Q: How can a nanobody grip a site on a DNA mismatch repair protein where charged arginines lie among aromatic and aliphatic side chains, mostly on strands?

Target: MSIQTLSAPAVHRVRDGYWRVTAASGIVLGYVEEVADPQGPRFRARRLYSSGRVGDVGEFGQRAEAVECLR

Starting nanobody: EVQLVESGGGLVQAGGSLRLSCAASGFTVSSYIMDWYRQAPGKQRVVVASIYTEGLTIYSNSVKGRFTISRDNAKNTVYLQMNSLKPEDTAVYYCAADPDRASSSEVHVYWGQGTQVTVSS

Modelled complex:
């Protein structure tokens, strides 16, 4: 199956365990941070608002989930 | 105090070149993601070029191959070399600094005042 109408967000590593997520349009959607956990690493998503503020969205077991919730 | 001062904008004919500068004070440009955004009339402000703390450069598809972001750490300055300019590149261009950590209680992105680039056909 081809996805031809939507582009996936771009994910760029800022440093180990920290990424910035950008829409194909060039809008910065937010950030993903790896968080240590006894059961394996988790991934915190934070949304960047047009005001320049950042807000927590959630914490996920896989980075891809954290990225998708910022879409 | 964080300050970003853009310069180098102006009027240029299609096919021409401009070099924008962003002089930073109050922080070290190599410690932040440094972006050039642009905002065309009636549109949202979007990133067109970024240079990440470790030196990775990223470009939007609309400018890839024509624009080059760079930084001079000794001068604490970021540049945008804009070649093969097109009328659709007409916009206010902003320099922005994005810290390498996010905080929900603080201002996250620092902006310059913007510099106008107008590309005539």
């Amino acid at each position: 199956m081809s996805i031809q109408t939507l582009s996936a967000p771009a994910v760029h590593r800022v440093r180990d365990g920290y990424w910035r997520v950008t829409a194909a349009s060039g809008i910065v959607l937010g950030y993903v941070e790896e968080v240590a956990d006894p059961q394996g690493p988790r991934f915190r998503a934070r949304r960047l608002y047009s005001s320049g503020r950042v807000g927590d969205v959630g914490e996920f077991g896989q980075r891809a989930e954290a990225v998708e919730c910022l879409r | 105090e964080v300050q970003l001062v853009e310069s180098g904008g102006g009027l240029v004919q299609a096919g021409g070149s401009l070099r924008l500068s962003c002089a930073a004070s109050g922080f070290t440009v190599s410690s932040y993601i440094m972006d050039w955004y642009r905002q065309a009339p009636g549109k949202q402000r979007v990133v067109v070029a970024s240079i990440y703390t470790e030196g990775l450069t990223i470009y939007s598809n609309s400018v890839k191959g024509r624009f080059t972001i760079s930084r001079d750490n000794a001068k604490n300055t970021v540049y945008l070399q804009m070649n093969s300019l097109k009328p659709e590149d007409t916009a206010v261009y902003y320099c922005a600094a994005d810290p390498d950590r996010a905080s929900s209680s603080e201002v996250h992105v620092y902006w310059g005042q913007g510099t106008q680039v107008t590309v005539s056909s």

A: It has to satisfy the charges while covering the greasy patches. All structures and outcomes here are computed, and none has been measured. Numbering is sequential along each chain, not an antibody scheme. Edited residues are the binder's, and those they touch are the target's.

Q: What about valine in place of Ile33 and tryptophan in place of Tyr52?

A: In CDR1, Ile33 touches Val14 and Arg20; in CDR2, Tyr52 touches His12 and Val14 and hydrogen-bonds to Arg20. Computed binding goes up, making this the baseline, the design that receives further edits. Val33 makes little contact, while Trp52 rests on His12 and bonds to Arg13's backbone. The smaller residue may leave room for the larger ring.

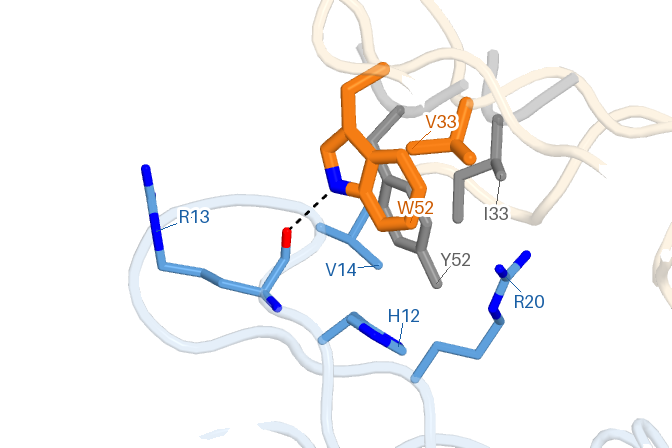
Tryptophan in place of Tyr52 and valine in place of Ile33 (old gray, new orange), with target His12, Arg13, Val14 and Arg20 in blue. Only one of the repeated predictions is pictured each time, with dashes for its possible hydrogen bonds; the text goes by what most predictions agree on, which may be fewer bonds.

Q: In CDR3, glycine in place of Pro99 and lysine in place of Arg101?

A: Pro99 lies against Tyr31, its backbone bonding to Tyr18, which Arg101 grazes. The pair is strongly disfavored by the calculation. Gly99 only brushes Arg15 and Lys101 has no lasting partner; glycine may loosen the loop.

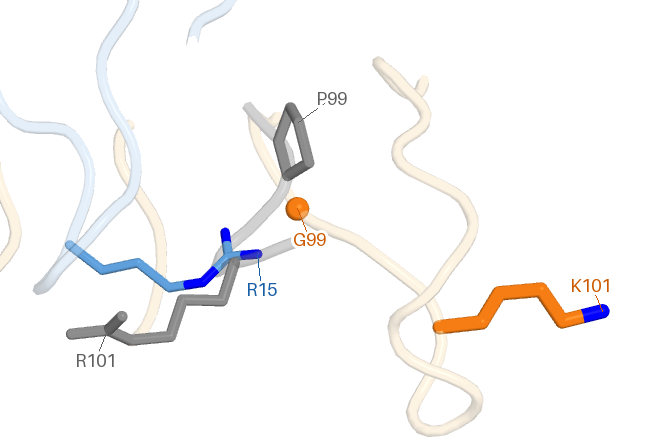
Glycine in place of Pro99 and lysine in place of Arg101 near target Arg15, with the old binder overlaid on the new pose.

Q: Serine in place of Leu56 and glutamate in place of Asp100?

A: Leu56, in CDR2, has no regular partner; Asp100, in CDR3, forms a salt bridge with Arg15. Computed binding hardly moves. Ser56 stays unengaged and Glu100 keeps the bridge, so either acid seems adequate.

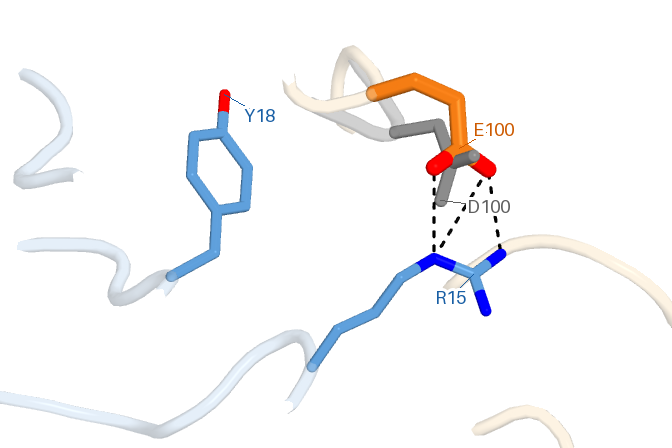
Glutamate in place of Asp100, by target Arg15 and Tyr18.

Q: Glutamate in place of both Asp100 and His108?

A: Asp100 pairs with Arg15, and His108, also in CDR3, leans on Arg53. The edits are predicted to be harmless, without gain. The bridge persists while Glu108 only skims Gly52 and Arg53, suggesting that histidine's packing is dispensable.

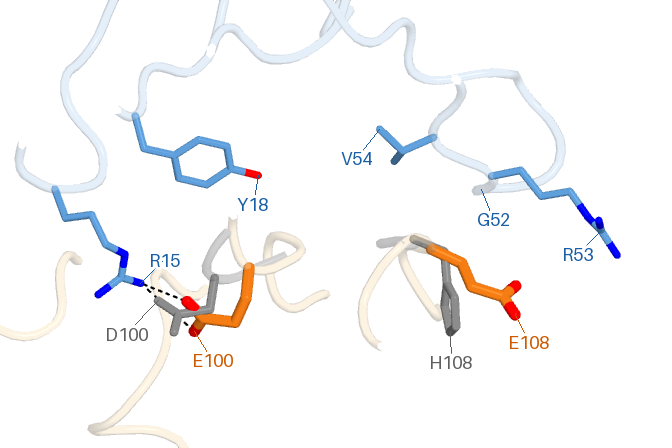
Glutamate in place of Asp100 and His108, near target Arg15 and Arg53.

Q: Isoleucine in place of Val33 and alanine in place of Arg101?

A: Val33 grazes Val14 and Arg20, and Arg101 grazes Tyr18. The variant is predicted to bind far worse, with no reliable pose. Such faint contacts do not explain the loss.

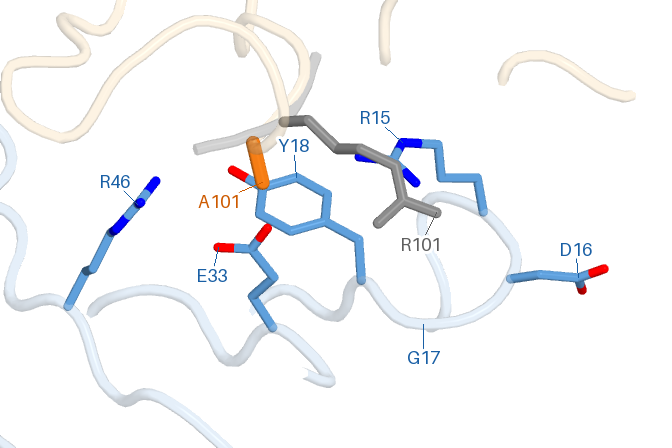
Alanine in place of Arg101, near target Tyr18 and Glu33.

Q: Isoleucine in place of both Val107 and Val109 in CDR3?

A: Val107 touches Val54, Val109 touches Tyr31 and Leu48, and their backbones bond to those of Val54 and Gly52. Computed binding goes down. Both bonds survive, but Ile109 loses Tyr31, so the extra bulk may fit poorly.

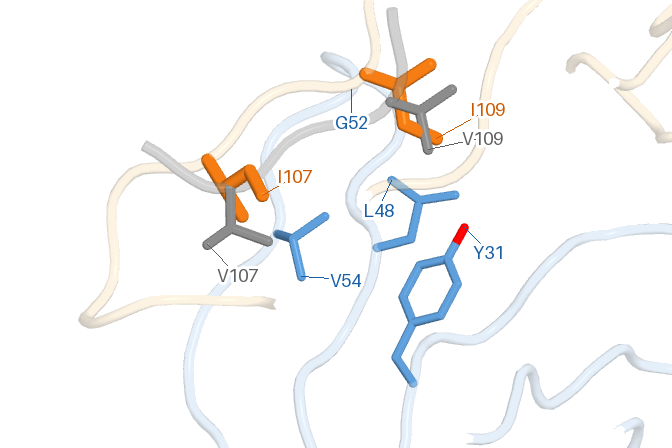
Isoleucine in place of Val107 and Val109, by target Tyr31, Leu48 and Val54.

Q: Tyrosine in place of Trp52, glutamine in place of Asp98 and threonine in place of His108?

A: Trp52 meets His12 and Arg13, and His108 meets Arg53. Asp98, in CDR3, bridges to Arg20 and hydrogen-bonds to Tyr31. The set is predicted to be very harmful, leaving the pose uncertain. The lost charge is a plausible cause, though not isolated.

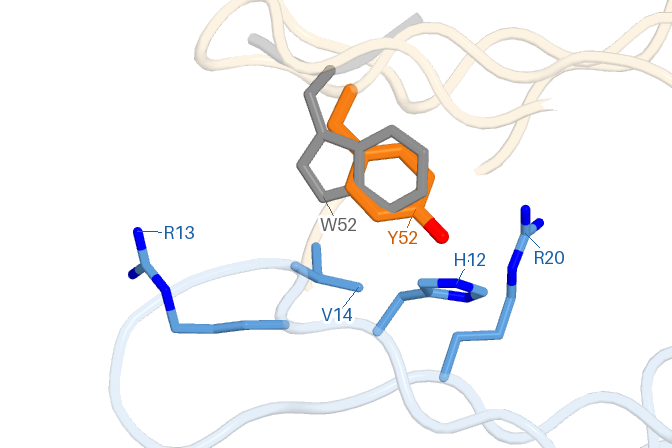
Tyrosine in place of Trp52, by target His12 and Arg13.

Q: Threonine in place of Asp98 and tyrosine in place of Arg101?

A: Asp98 holds Arg20 and Tyr31, while Arg101 brushes Tyr18. Computed binding drops sharply, and no dependable pose emerges. Threonine cannot form the salt bridge, though either edit could be responsible.

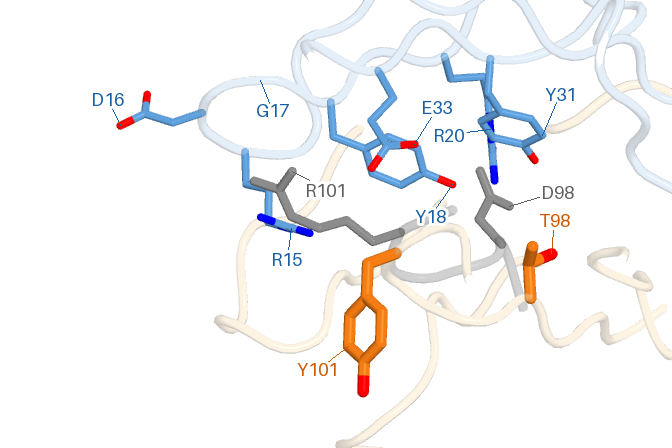
Threonine in place of Asp98 and tyrosine in place of Arg101, near target Tyr18, Arg20 and Tyr31.

Q: Tyrosine in place of Trp52 and glycine in place of Ala102?

A: Trp52 engages His12 and Arg13's backbone; Ala102, in CDR3, touches Arg46. The calculation strongly disfavors this. Tyr52 covers His12 through Val14 without the hydrogen bond, and Gly102 only grazes Glu33. The missing bond and a floppier loop may both matter.

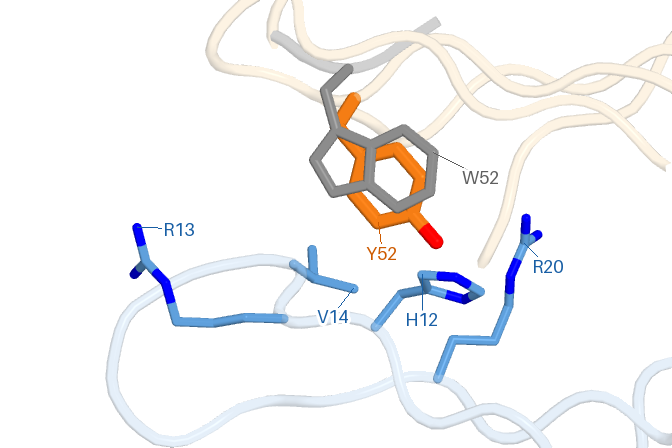
Tyrosine in place of Trp52, beside target His12, Arg13 and Val14.

Q: Leucine in place of Ile58, with glutamate in place of Asp100 and His108?

A: Ile58, in CDR2, touches His12; the others meet Arg15 and Arg53. Predicted binding is about level, so the baseline stands. Leu58 and Glu100 keep their partners, probably because the chemistry is similar, while Glu108 just reaches Gly52.

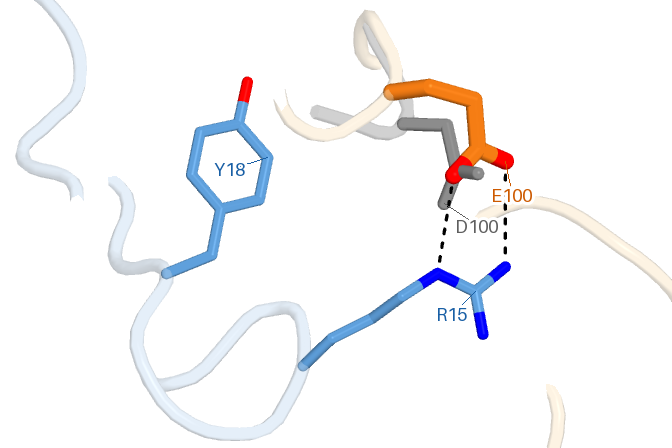
Glutamate in place of Asp100, near target Arg15 and Tyr18.

Q: Glutamate in place of Tyr32, valine in place of Ile58 and tyrosine in place of His108?

A: Tyr32, in CDR1, lacks a consistent partner; the others touch His12 and Arg53. This is predicted to bind worse. Those contacts remain and Glu32 bridges to Arg15, but binder Ala102 loses Arg46. An added salt bridge apparently guarantees nothing.

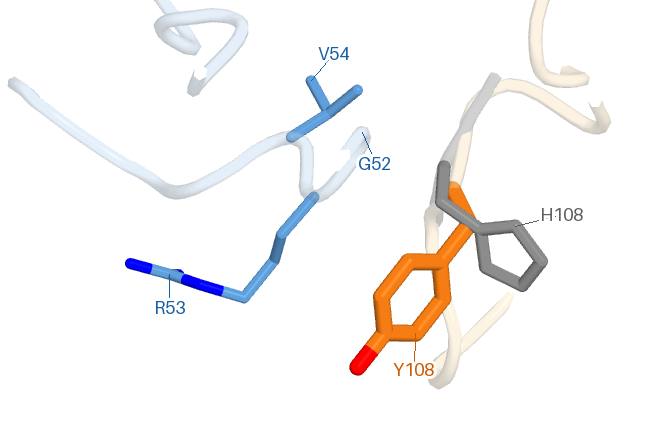
Tyrosine in place of His108, by target Arg53.

Q: Glycine in place of Asp100 and glutamate in place of His108?

A: Their partners are Arg15 and Arg53. The edits are predicted to destabilize the complex greatly, with no trustworthy pose. Glu108 is tolerated alongside Glu100, which implicates glycine, probably through lost charge or added flexibility.

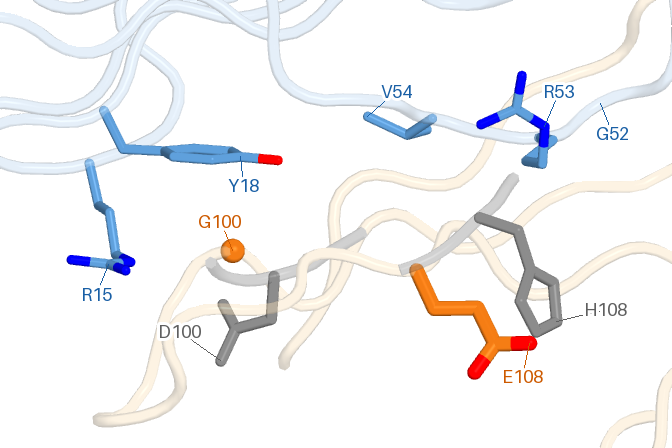
Glycine in place of Asp100 and glutamate in place of His108, near target Arg15 and Arg53.

Q: Isoleucine in place of Val33, arginine in place of Ile58 and glycine in place of His108?

A: Val33 skims Val14 and Arg20, Ile58 touches His12, and His108 touches Arg53. Computed binding falls steeply. With the pose unresolved, contacts cannot say why, although another arginine may suit this basic surface poorly.

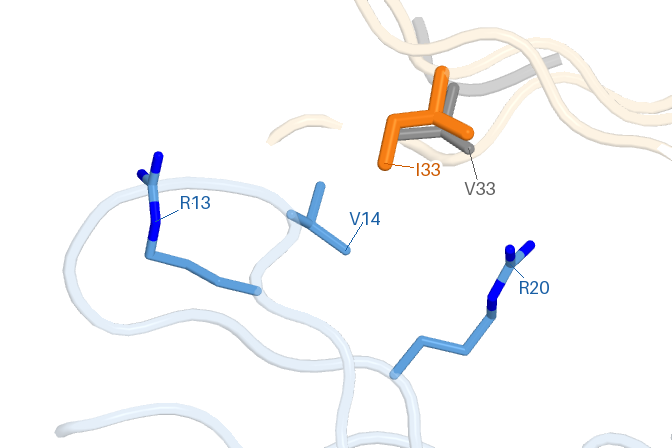
Isoleucine in place of Val33, by target Val14 and Arg20.

Q: Threonine in place of Tyr32 and glutamate in place of Asp98?

A: Tyr32 is unengaged, and Asp98 holds Arg20 and Tyr31. The pair is predicted to be harmful. Glu98 keeps both partners and Thr32 brushes Arg15, but binder Ala102 leaves Arg46. Perhaps the longer acid shifts the loop.

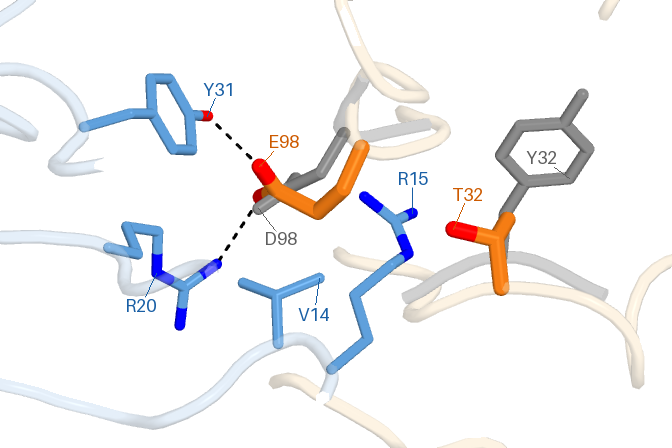
Threonine in place of Tyr32 and glutamate in place of Asp98, near target Arg15, Arg20 and Tyr31.

Q: Serine in place of Leu56, leucine in place of Ile58 and glutamate in place of Asp100?

A: Leu56 has no lasting contact, Ile58 touches His12, and Asp100 pairs with Arg15. The calculation favors this variant, which becomes the baseline. Those partners are unchanged, while binder Arg101 gains Glu33 and binder Ala102 loses Arg46. Each edit also appears in a neutral variant, so the benefit may depend on the combination.

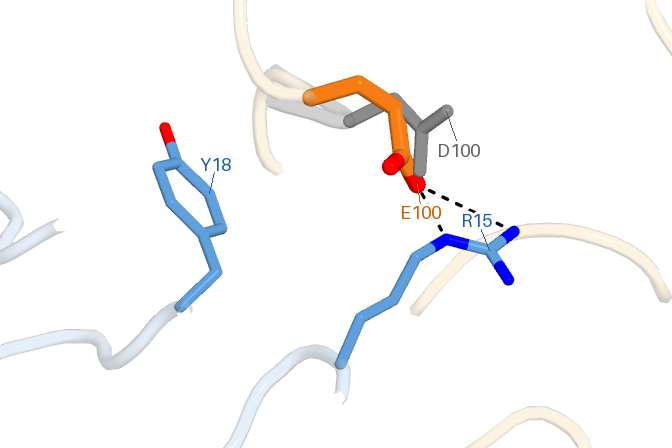
Glutamate in place of Asp100, beside target Arg15 and Tyr18.

Q: Isoleucine in place of Arg101 and proline in place of Val109?

A: Arg101 now touches Tyr18 and Glu33 and bonds to Asp16's backbone; Val109 touches Leu48 and pairs backbones with Gly52. Predicted binding is far worse, without a credible pose. Isoleucine lacks arginine's hydrogen-bond donors and proline lacks a backbone NH, so both could contribute.

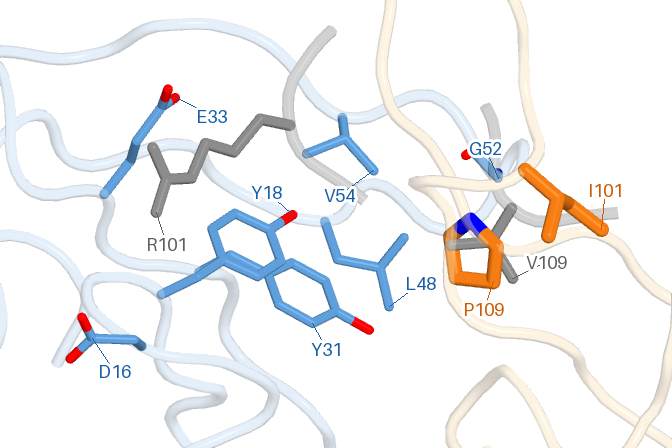
Isoleucine in place of Arg101 and proline in place of Val109, overlaid on the earlier pose near target Glu33 and Gly52.

Q: Tryptophan in place of Asp98 and asparagine in place of His108?

A: Asp98 engages Arg20 and Tyr31; His108 rests on Gly52 and Arg53. This is heavily disfavored by the calculation, and placement is uncertain. A bulky, neutral ring probably cannot replace the small acid.

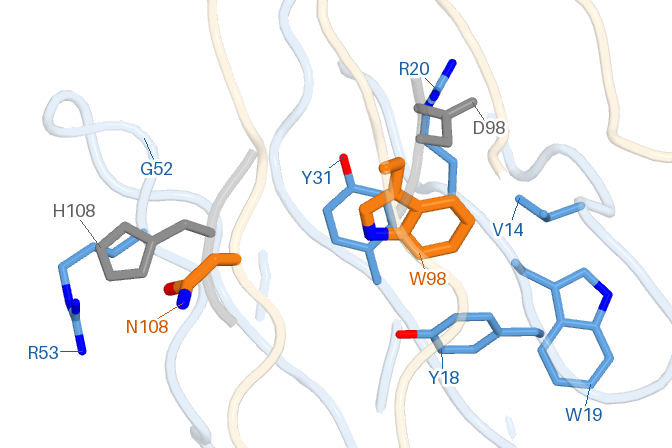
Tryptophan in place of Asp98 and asparagine in place of His108, near target Arg20, Tyr31 and Arg53.

Q: Isoleucine in place of Val33 and tyrosine in place of His108?

A: Val33 now sits against Val14, and His108 against Gly52 and Arg53. Computed binding goes far down. The new residues keep Val14 and Arg53, but binder Ser31 loses Arg15 and binder Val46 loses Ile27. Added bulk may displace the nanobody.

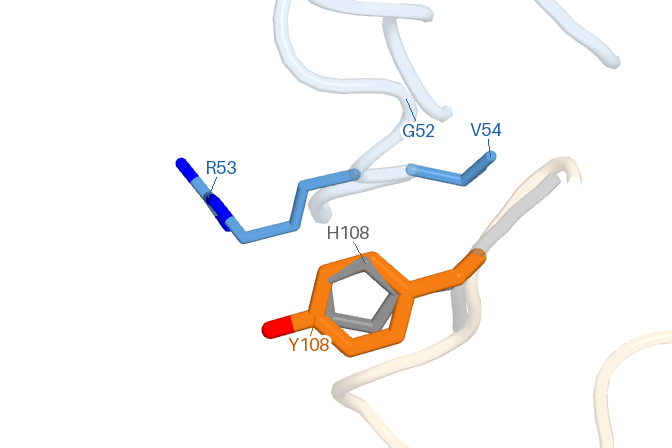
Tyrosine in place of His108, near target Gly52 and Arg53.

Q: Glycine in place of Ser105 and glutamate in place of His108?

A: Ser105, in CDR3, skims Arg46 and Val54 through Asp56; His108 touches Gly52 and Arg53. The edits are predicted to stabilize the complex and are kept. Gly105 only grazes Arg46, and Glu108 grazes Val54. Binder Val107 trades its Val54 backbone bond for packing against Arg46, and binder Val109 gains Tyr31, suggesting that the loop resettles.

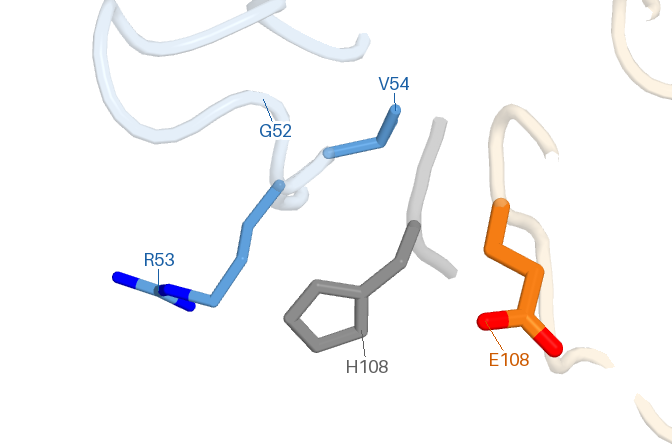
Glutamate in place of His108, by target Gly52, Arg53 and Val54.

Q: Which design comes out best?

A: That last variant, predicted to bind far better than the start, carries Val33, Trp52, Ser56, Leu58, Glu100, Gly105 and Glu108: EVQLVESGGGLVQAGGSLRLSCAASGFTVSSYVMDWYRQAPGKQRVVVASIWTEGSTLYSNSVKGRFTISRDNAKNTVYLQMNSLKPEDTAVYYCAADPERASSGEVEVYWGQGTQVTVSS

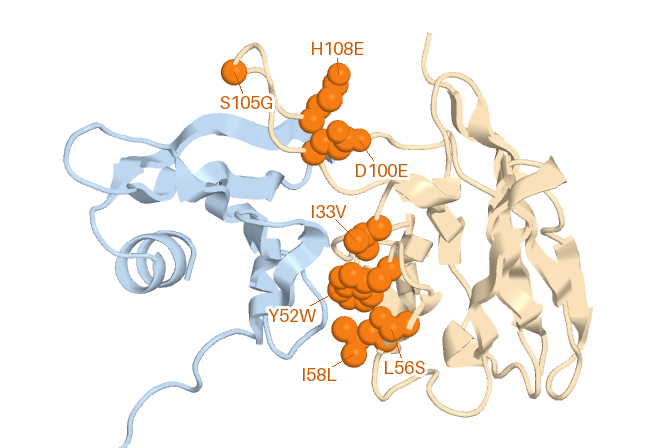
The final complex, with the target pale blue, the binder pale orange and changed side chains as orange spheres.

Q: What does this target want from a binder?

A: The predictions favor acids facing its arginines: binder Asp35 and Asp98 at Arg20, and either acid at position 100 for Arg15. They also favor binder Trp52 and Leu58 against His12, Pro99 and Val109 against Tyr31, and Arg101 opposite Glu33. The binder's framework Val46 and Val47 cover the target loop from Gly26 to Val28.

Variants that enlarge binder Val33, replace Asp98, Arg101 or Val109, or put glycine at 99, 100 or 102 are disfavored, though edits come in groups and individual blame is mostly uncertain.